Client: My target is a phage tail assembly protein from Candidatus Hydrogenedentes, possibly just one domain of it. My 65-residue minibinder is modelled against a largely helical site, rich in methionine and edged with charged residues.

Target: MEQENHAAAAARADSGDRKTFTLDRPYRLATGVMLEQVTVRRAKVRDMKIAQARGNGTAEMELAMISICSDPPITPEDLDEMDFKDYLAIQGFFR

Starting binder: SRRSRYYRRFEEAADAGAPEEELAEAIRRAARSGELKPKERAFLKFVAFYFPEEESEELRRLLAQ

Co-folded model of the target and the binder:
Amino acid sequence: MEQENHAAAAARADSGDRKTFTLDRPYRLATGVMLEQVTVRRAKVRDMKIAQARGNGTAEMELAMISICSDPPITPEDLDEMDFKDYLAIQGFFR
Amino acid sequence: SRRSRYYRRFEEAADAGAPEEELAEAIRRAARSGELKPKERAFLKFVAFYFPEEESEELRRLLAQ
Repeated sequence: MEQENHAAAAARADSGDRKTFTLDRPYRLATGVMLEQVTVRRAKVRDMKIAQARGNGTAEMELAMISICSDPPITPEDLDEMDFKDYLAIQGFFR
Repeated sequence: SRRSRYYRRFEEAADAGAPEEELAEAIRRAARSGELKPKERAFLKFVAFYFPEEESEELRRLLAQ
């Protein structure tokens, strides 16, 4: 996860509590916009409380948490369509 | 409306920006207290997923009991 080759140093230099992921498999969101990059910030406990209220079970609560922490926000429904390896990379930022 | 004592201690530590080790200990104490309400336990189970793998598994095990 921390061994993102050519973007890792630049992303960490931009923000200590944020990271930008370039997707291996860009895709279209429900709006028709092509999603090519995802930027997330660190979650706070208050973000996790909101996510818990929005999800039914741990998997949906995690999608809600990432949705809350993404900038610009990505809906949980759109996150659910992401390539699995891209999702795992982003998930790793929160661990 | 009344939150359990050990759950409240976790919330206070988190709000204060306590380091990861301190938060894990707060969860462990809450899990072992026998005083967690169902919603408090469910929330701490969710939080526990975001600790390092070994600690996460231990915390989730404690919270499942």

Consultant: Every structure and outcome here is computed, not measured. Binder helix 3 lays Phe43, Phe46, Val47 and Tyr50 around target Met48. On binder helix 1, Ala14 meets target Val45, and Glu11 forms a salt bridge with target Lys49. All mutations are in the binder, and each mutant faces the incumbent, the best design so far.

Client: Is the Phe46 to Tyr mutant predicted to be the better binder?

Consultant: No, predicted far worse. Phe46 sits against target Met48, Ala51, Met61 and Met65, and the mutant has no reliable pose. The added hydroxyl is probably costly to bury among those nonpolar side chains.

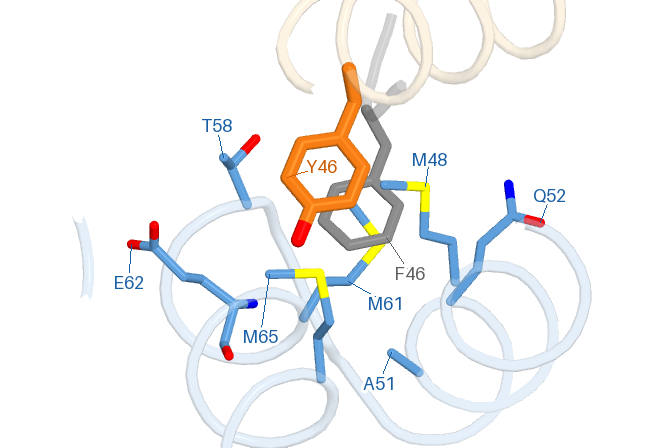
Phe46 to Tyr, old side chain gray and new orange, with target residues including Met48, Ala51, Met61 and Met65 in blue. These views use one predicted model apiece and draw its polar contacts as dashes; the description keeps to bonds found in a majority of the models.

Client: True or false: Phe43 to Arg binds about as well as the incumbent?

Consultant: False; it is predicted to bind far worse. The ring covers target Val45, Met48, Lys49 and Gln52, while the mutant cannot be placed with confidence. Arginine would bring positive charge to a greasy patch beside a lysine, a likely mismatch.

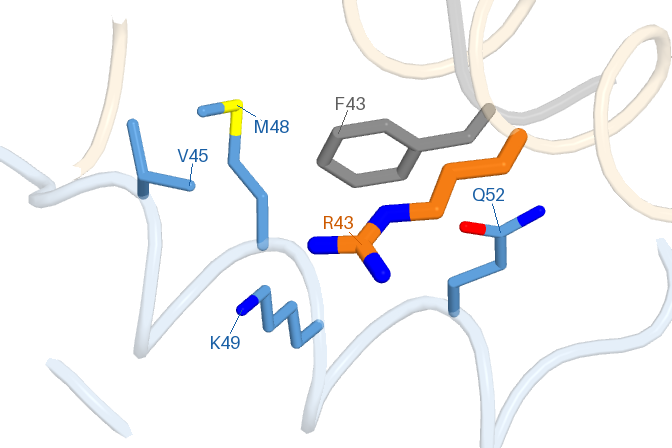
Phe43 to Arg, with target Val45, Met48, Lys49 and Gln52.

Client: Does combining Glu11 to Gln, Phe43 to Tyr and Phe49 to Tyr retain, exceed or fall short of the incumbent's binding?

Consultant: It falls far short in the prediction, with no dependable pose. Glutamine cannot keep the salt bridge to target Lys49, and hydroxyls join both the well-packed Phe43 and Phe49, which only grazes target Arg95. This mutant cannot separate their effects.

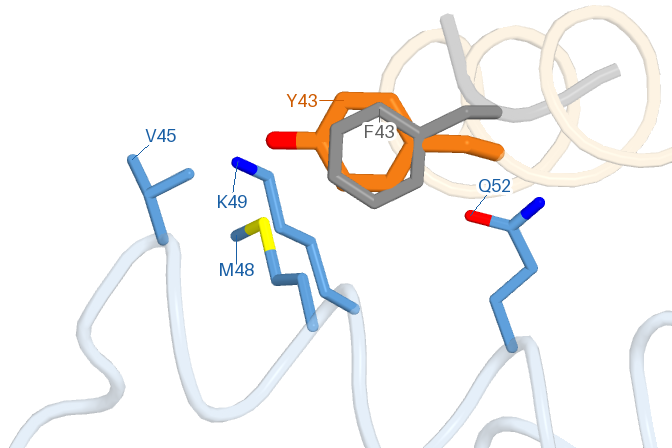
Phe43 to Tyr, with target Val45, Met48, Lys49 and Gln52.

Client: Is Gly17 to Asp worth synthesizing for tighter binding?

Consultant: Yes, likely worth it, as predicted binding improves. This loop glycine has no lasting target contact, whereas aspartate forms a salt bridge with target Lys44. That added charge pair plausibly explains the gain, and Asp17 is carried forward.

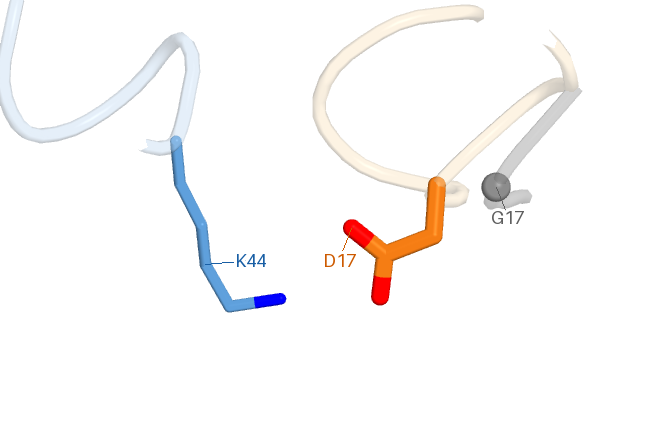
Gly17 to Asp, with target Lys44.

Client: Do Glu11 to Pro, Phe46 to Leu and Phe49 to Tyr together make a better binder?

Consultant: No, predicted far worse, and no convincing pose emerges. Proline removes the charge paired with target Lys49 and may disrupt helix 1, leucine offers the target methionines less surface, and tyrosine alters the ring against target Arg95. Any could contribute.

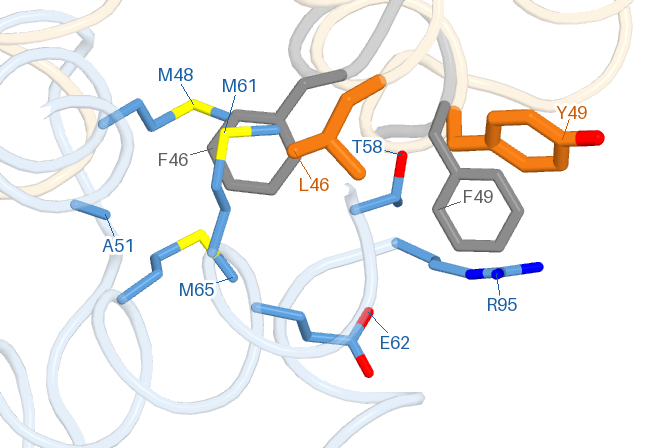
Phe46 to Leu and Phe49 to Tyr laid onto the earlier pose, with target Met48, Met61 and Arg95.

Client: Suppose I claim Phe49 to Leu leaves binding about equal. True or false?

Consultant: False; the mutant is predicted to bind better. On helix 3, phenylalanine rests against target Arg95, while leucine only brushes target Thr58 and Arg95. These lighter contacts do not explain the gain. Leu49 joins Asp17 in the incumbent.

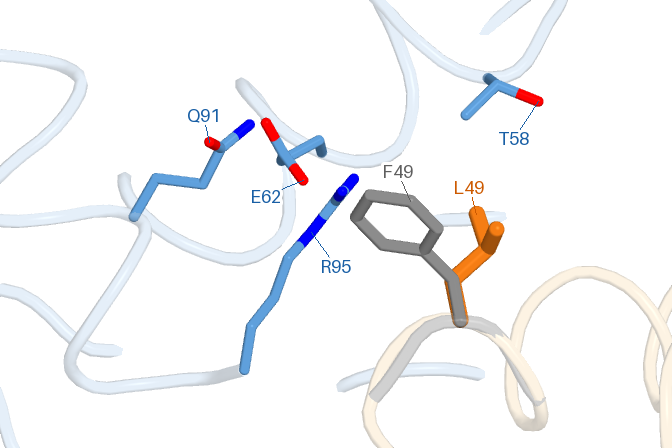
Phe49 to Leu, with target Thr58, Glu62, Gln91 and Arg95.

Client: Does a mutant with Phe10 to Tyr, Phe43 to Val and Phe46 to Met match, beat or trail the incumbent?

Consultant: It is predicted to trail badly, in a different pose. Residue 10 leaves target Val45 for target Pro73, Val43 has no stable contact, and Met46 lies against target Ser67, Ile68, Pro73 and Thr75. Losing both helix 3 rings may unseat the binder from its original patch.

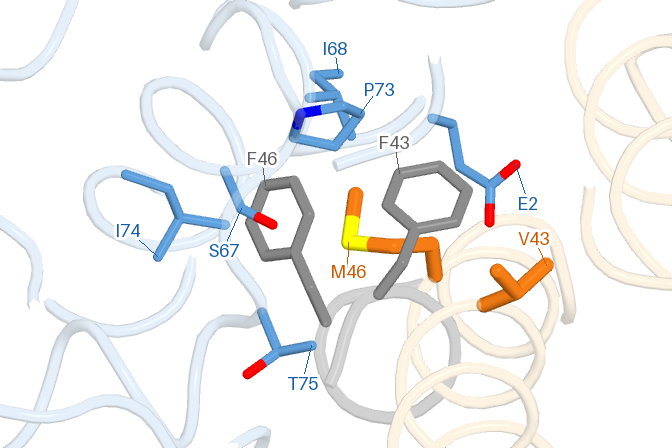
Phe46 to Met and Phe43 to Val, the old binder laid onto the new pose, with target Ser67, Ile68, Pro73 and Thr75.

Client: Would Leu62 to Glu be worth making for tighter binding?

Consultant: Probably not; predicted binding looks unchanged. Neither side chain steadily reaches the target from this spot on helix 4, so the new charge has no evident partner there. Leu62 stays.

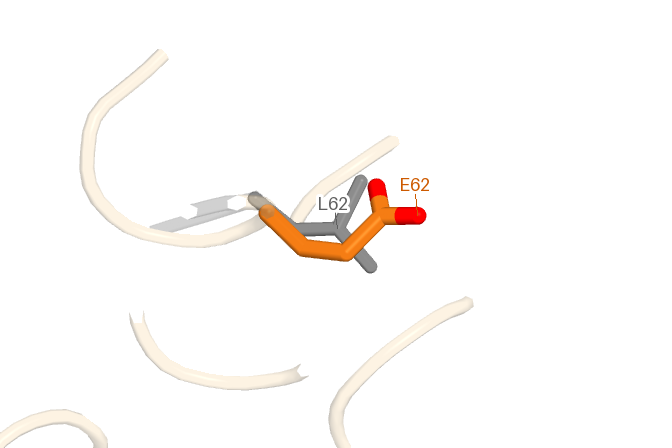
Leu62 to Glu, with no target residue close enough to draw.

Client: Is Ala14 to Gly with Asp17 to Gly and Glu53 to Gly predicted to be better?

Consultant: No, predicted far worse. Residue 14 now only skims target Val45, and the salt bridge to target Lys44 disappears. Residue 53, on helix 4, has no steady contact either way. Since Asp17 helps on its own, its removal is a likely contributor.

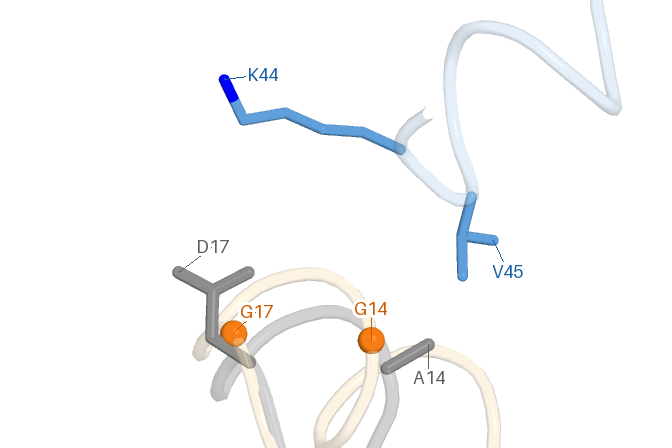
Ala14 to Gly and Asp17 to Gly, with target Lys44 and Val45.

Client: True or false: Phe43 to Leu, Leu49 to Val and Tyr50 to Gln together leave binding about the same?

Consultant: False; computed binding is far worse, without a trustworthy pose. Tyr50 contacts target Met48, Met65, Phe94 and Arg95 and hydrogen-bonds to target Glu62, a double role glutamine probably cannot fill. But the Phe43 ring goes too, and valine suits helices less than leucine, so the cause is unresolved.

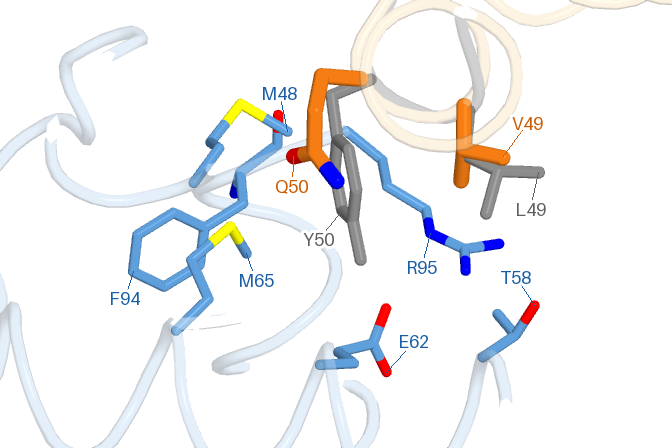
Tyr50 to Gln and Leu49 to Val laid onto the earlier pose, with target Glu62, Met65, Phe94 and Arg95.

Client: Does Phe43 to Tyr alone retain, exceed or fall short of the incumbent's binding?

Consultant: It is predicted to fall far short. Tyr43 keeps target Met48 and Gln52 but loses target Val45 and Lys49. Binder Phe10 and Ala14 also leave target Val45, and Asp15 replaces Glu11 as the partner of target Lys49. New contacts from Lys39 to the target Gly55 backbone and Leu49 to target Arg95 do not compensate. One hydroxyl seems enough to disturb the surrounding packing.

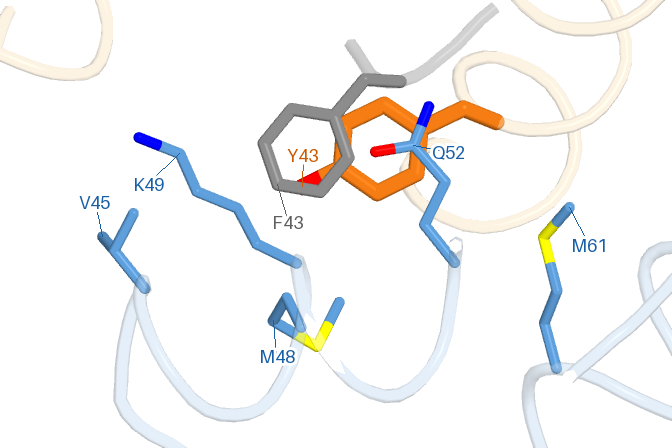
Phe43 to Tyr, with target Val45, Met48, Lys49, Gln52 and Met61.

Client: Should I synthesize Tyr6 to Ala if I want tighter binding?

Consultant: Probably not; expected binding is about the same. This helix 1 position has no consistent target contact before or after, so its ring appears dispensable. The incumbent stands.

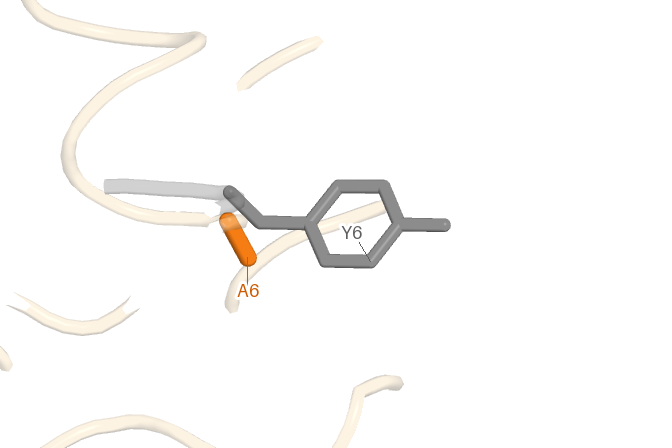
Tyr6 to Ala, with no target residue near enough to show.

Client: Is Phe46 to Met predicted to bind better?

Consultant: No, predicted far worse. Phe46 nestles against target Met48, Ala51, Met61 and Glu62, and the mutant has no reliable placement. Methionine is nonpolar but flexible, which suggests this patch needs the shape of a flat, rigid ring as well as its greasiness.

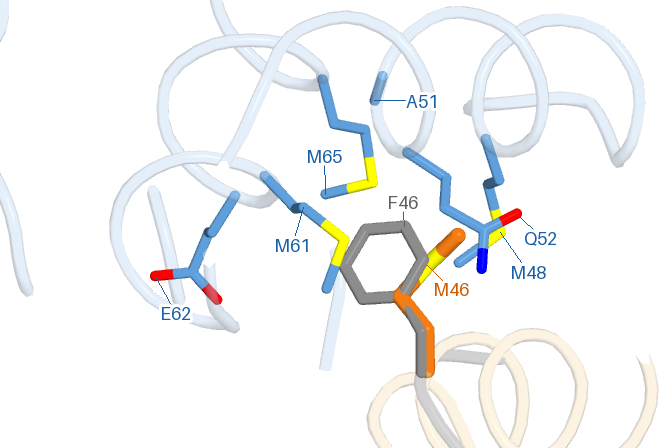
Phe46 to Met laid onto the earlier pose, with target Met48, Ala51, Met61 and Glu62.

Client: My claim is that Tyr7 to Asp, Phe10 to Leu and Leu49 to Glu together equal the incumbent. True?

Consultant: False; predicted binding is far worse, and the pose is uncertain. Tyr7 and Leu49 lightly touch target Lys49 and Arg95 respectively, so acids might seem suitable, while Phe10 leans on target Val45. Lost nonpolar packing may outweigh any charge attraction, though no mutation is isolated.

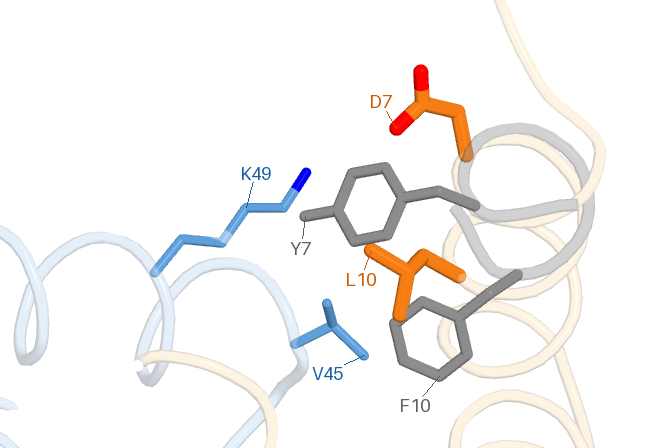
Phe10 to Leu and Tyr7 to Asp, with target Val45 and Lys49.

Client: With Tyr6 to Ala, Ala14 to Gly and Glu53 to Gly, does binding match, exceed or fall below the incumbent's?

Consultant: It is predicted to exceed it. Residues 6 and 53 still lack steady target contacts. Gly14 only grazes target Val45 and Arg46, while binder Leu23 gains contact with target Val45 and binder Val47 leaves target Met48. Repacking may help, but no single mutation earns the credit. All three are carried forward, and the result further implicates losing Asp17 in the earlier mutant with these glycines.

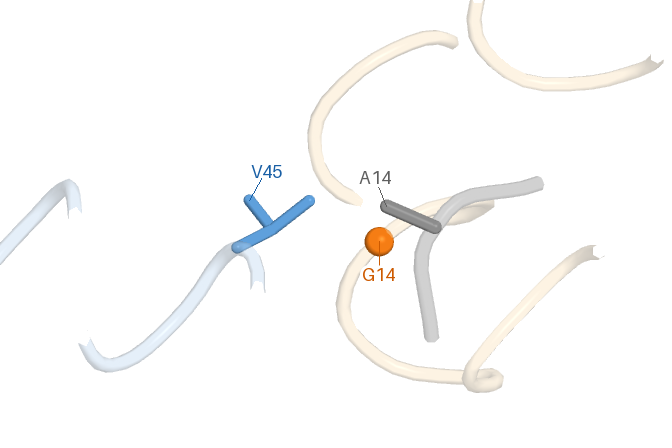
Ala14 to Gly, with target Val45.

Client: Is Phe43 to Met worth making for tighter binding?

Consultant: No, it is predicted to bind worse. Methionine meets the same target residues, Met48, Lys49 and Gln52, and binder Val47 regains target Met48. The contacts do not explain the loss; perhaps the ring fits more snugly.

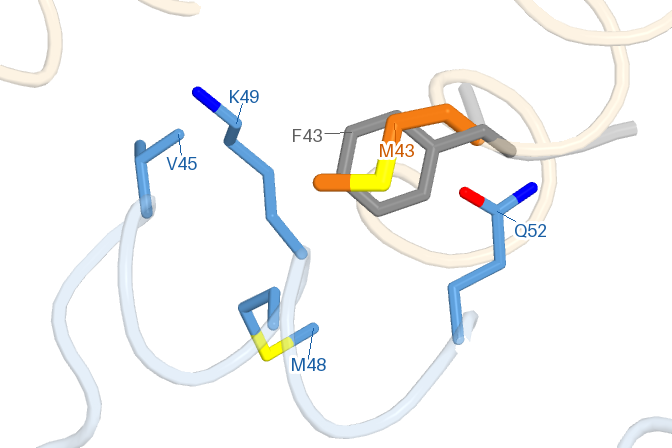
Phe43 to Met, with target Val45, Met48, Lys49 and Gln52.

Client: Is the mutant with Lys39 to Leu, Phe43 to Met and Phe46 to Ala the better binder?

Consultant: No, predicted far worse, with no credible pose. Lys39, on helix 3, only brushes target Gln52, but both rings lie against target Met48. Met43 is already unfavorable alone, and Ala46 probably adds a gap beside target Ala51 and Met61.

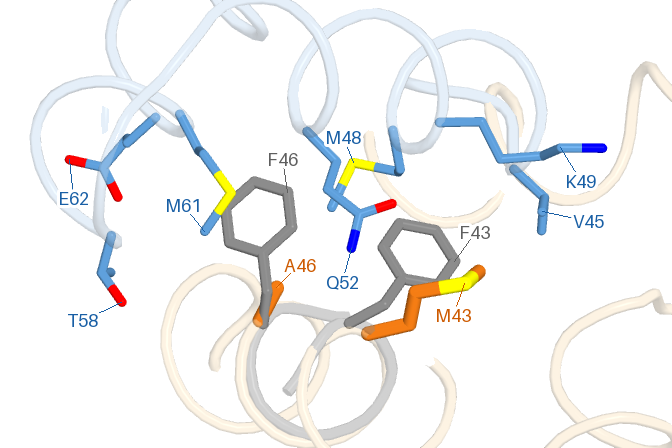
Phe43 to Met and Phe46 to Ala laid onto the earlier pose, with target Met48, Gln52 and Met61.

Client: True or false: Gly14 to Leu and the incumbent bind about equally?

Consultant: False; the mutant is predicted to bind better, and Leu14 is kept. Leucine settles against target Val45, a nonpolar match, and the pose shifts. Binder Tyr7 gains a hydrogen bond to target Gln52, while binder Lys39 bonds to that residue's backbone and contacts target Met61. Phe10 leaves target Val45, and the Glu11 and Asp17 salt bridges are lost, so the gain may reflect the whole rearrangement.

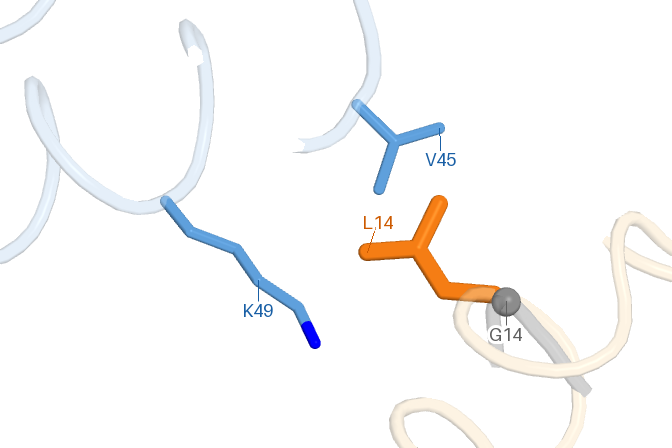
Gly14 to Leu, the old binder laid onto the new pose, with target Val45 and Lys49.

Client: Which design is best overall?

Consultant: That one, which has a confidently modelled interface and is predicted to bind far better than the start. Its net mutations are Tyr6 to Ala, Ala14 to Leu, Gly17 to Asp, Phe49 to Leu and Glu53 to Gly.

Final binder: SRRSRAYRRFEEALDADAPEEELAEAIRRAARSGELKPKERAFLKFVALYFPGEESEELRRLLAQ

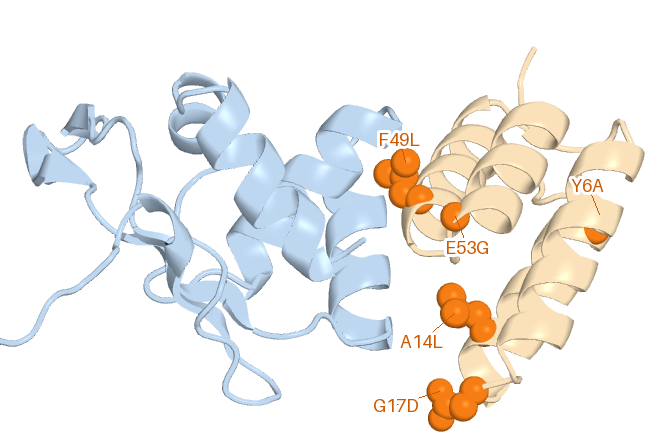
The final complex, target pale blue and binder pale orange, with side chains that differ from the start as orange spheres.

Client: So what does this target want from a binder?

Consultant: The predictions favor an aromatic face on helix 3: phenylalanines at 43 and 46 against target Met48 and Met61, and Tyr50 reaching target Phe94 and hydrogen-bonding to target Glu62, although Tyr50 is never changed alone. They also favor leucine at 14 against target Val45 and at 49 beside target Arg95.

Polar contacts around that core depend on the pose. Asp17 helps in the earlier one, while the final one pairs binder Asp15 with target Lys49, and binder Tyr7 and Lys39 with target Gln52. The predictions argue against adding a hydroxyl or substituting methionine at 43 or 46, and against positive charge at 43. The lone mutations away from the interface, at binder positions 6 and 62, make little predicted difference.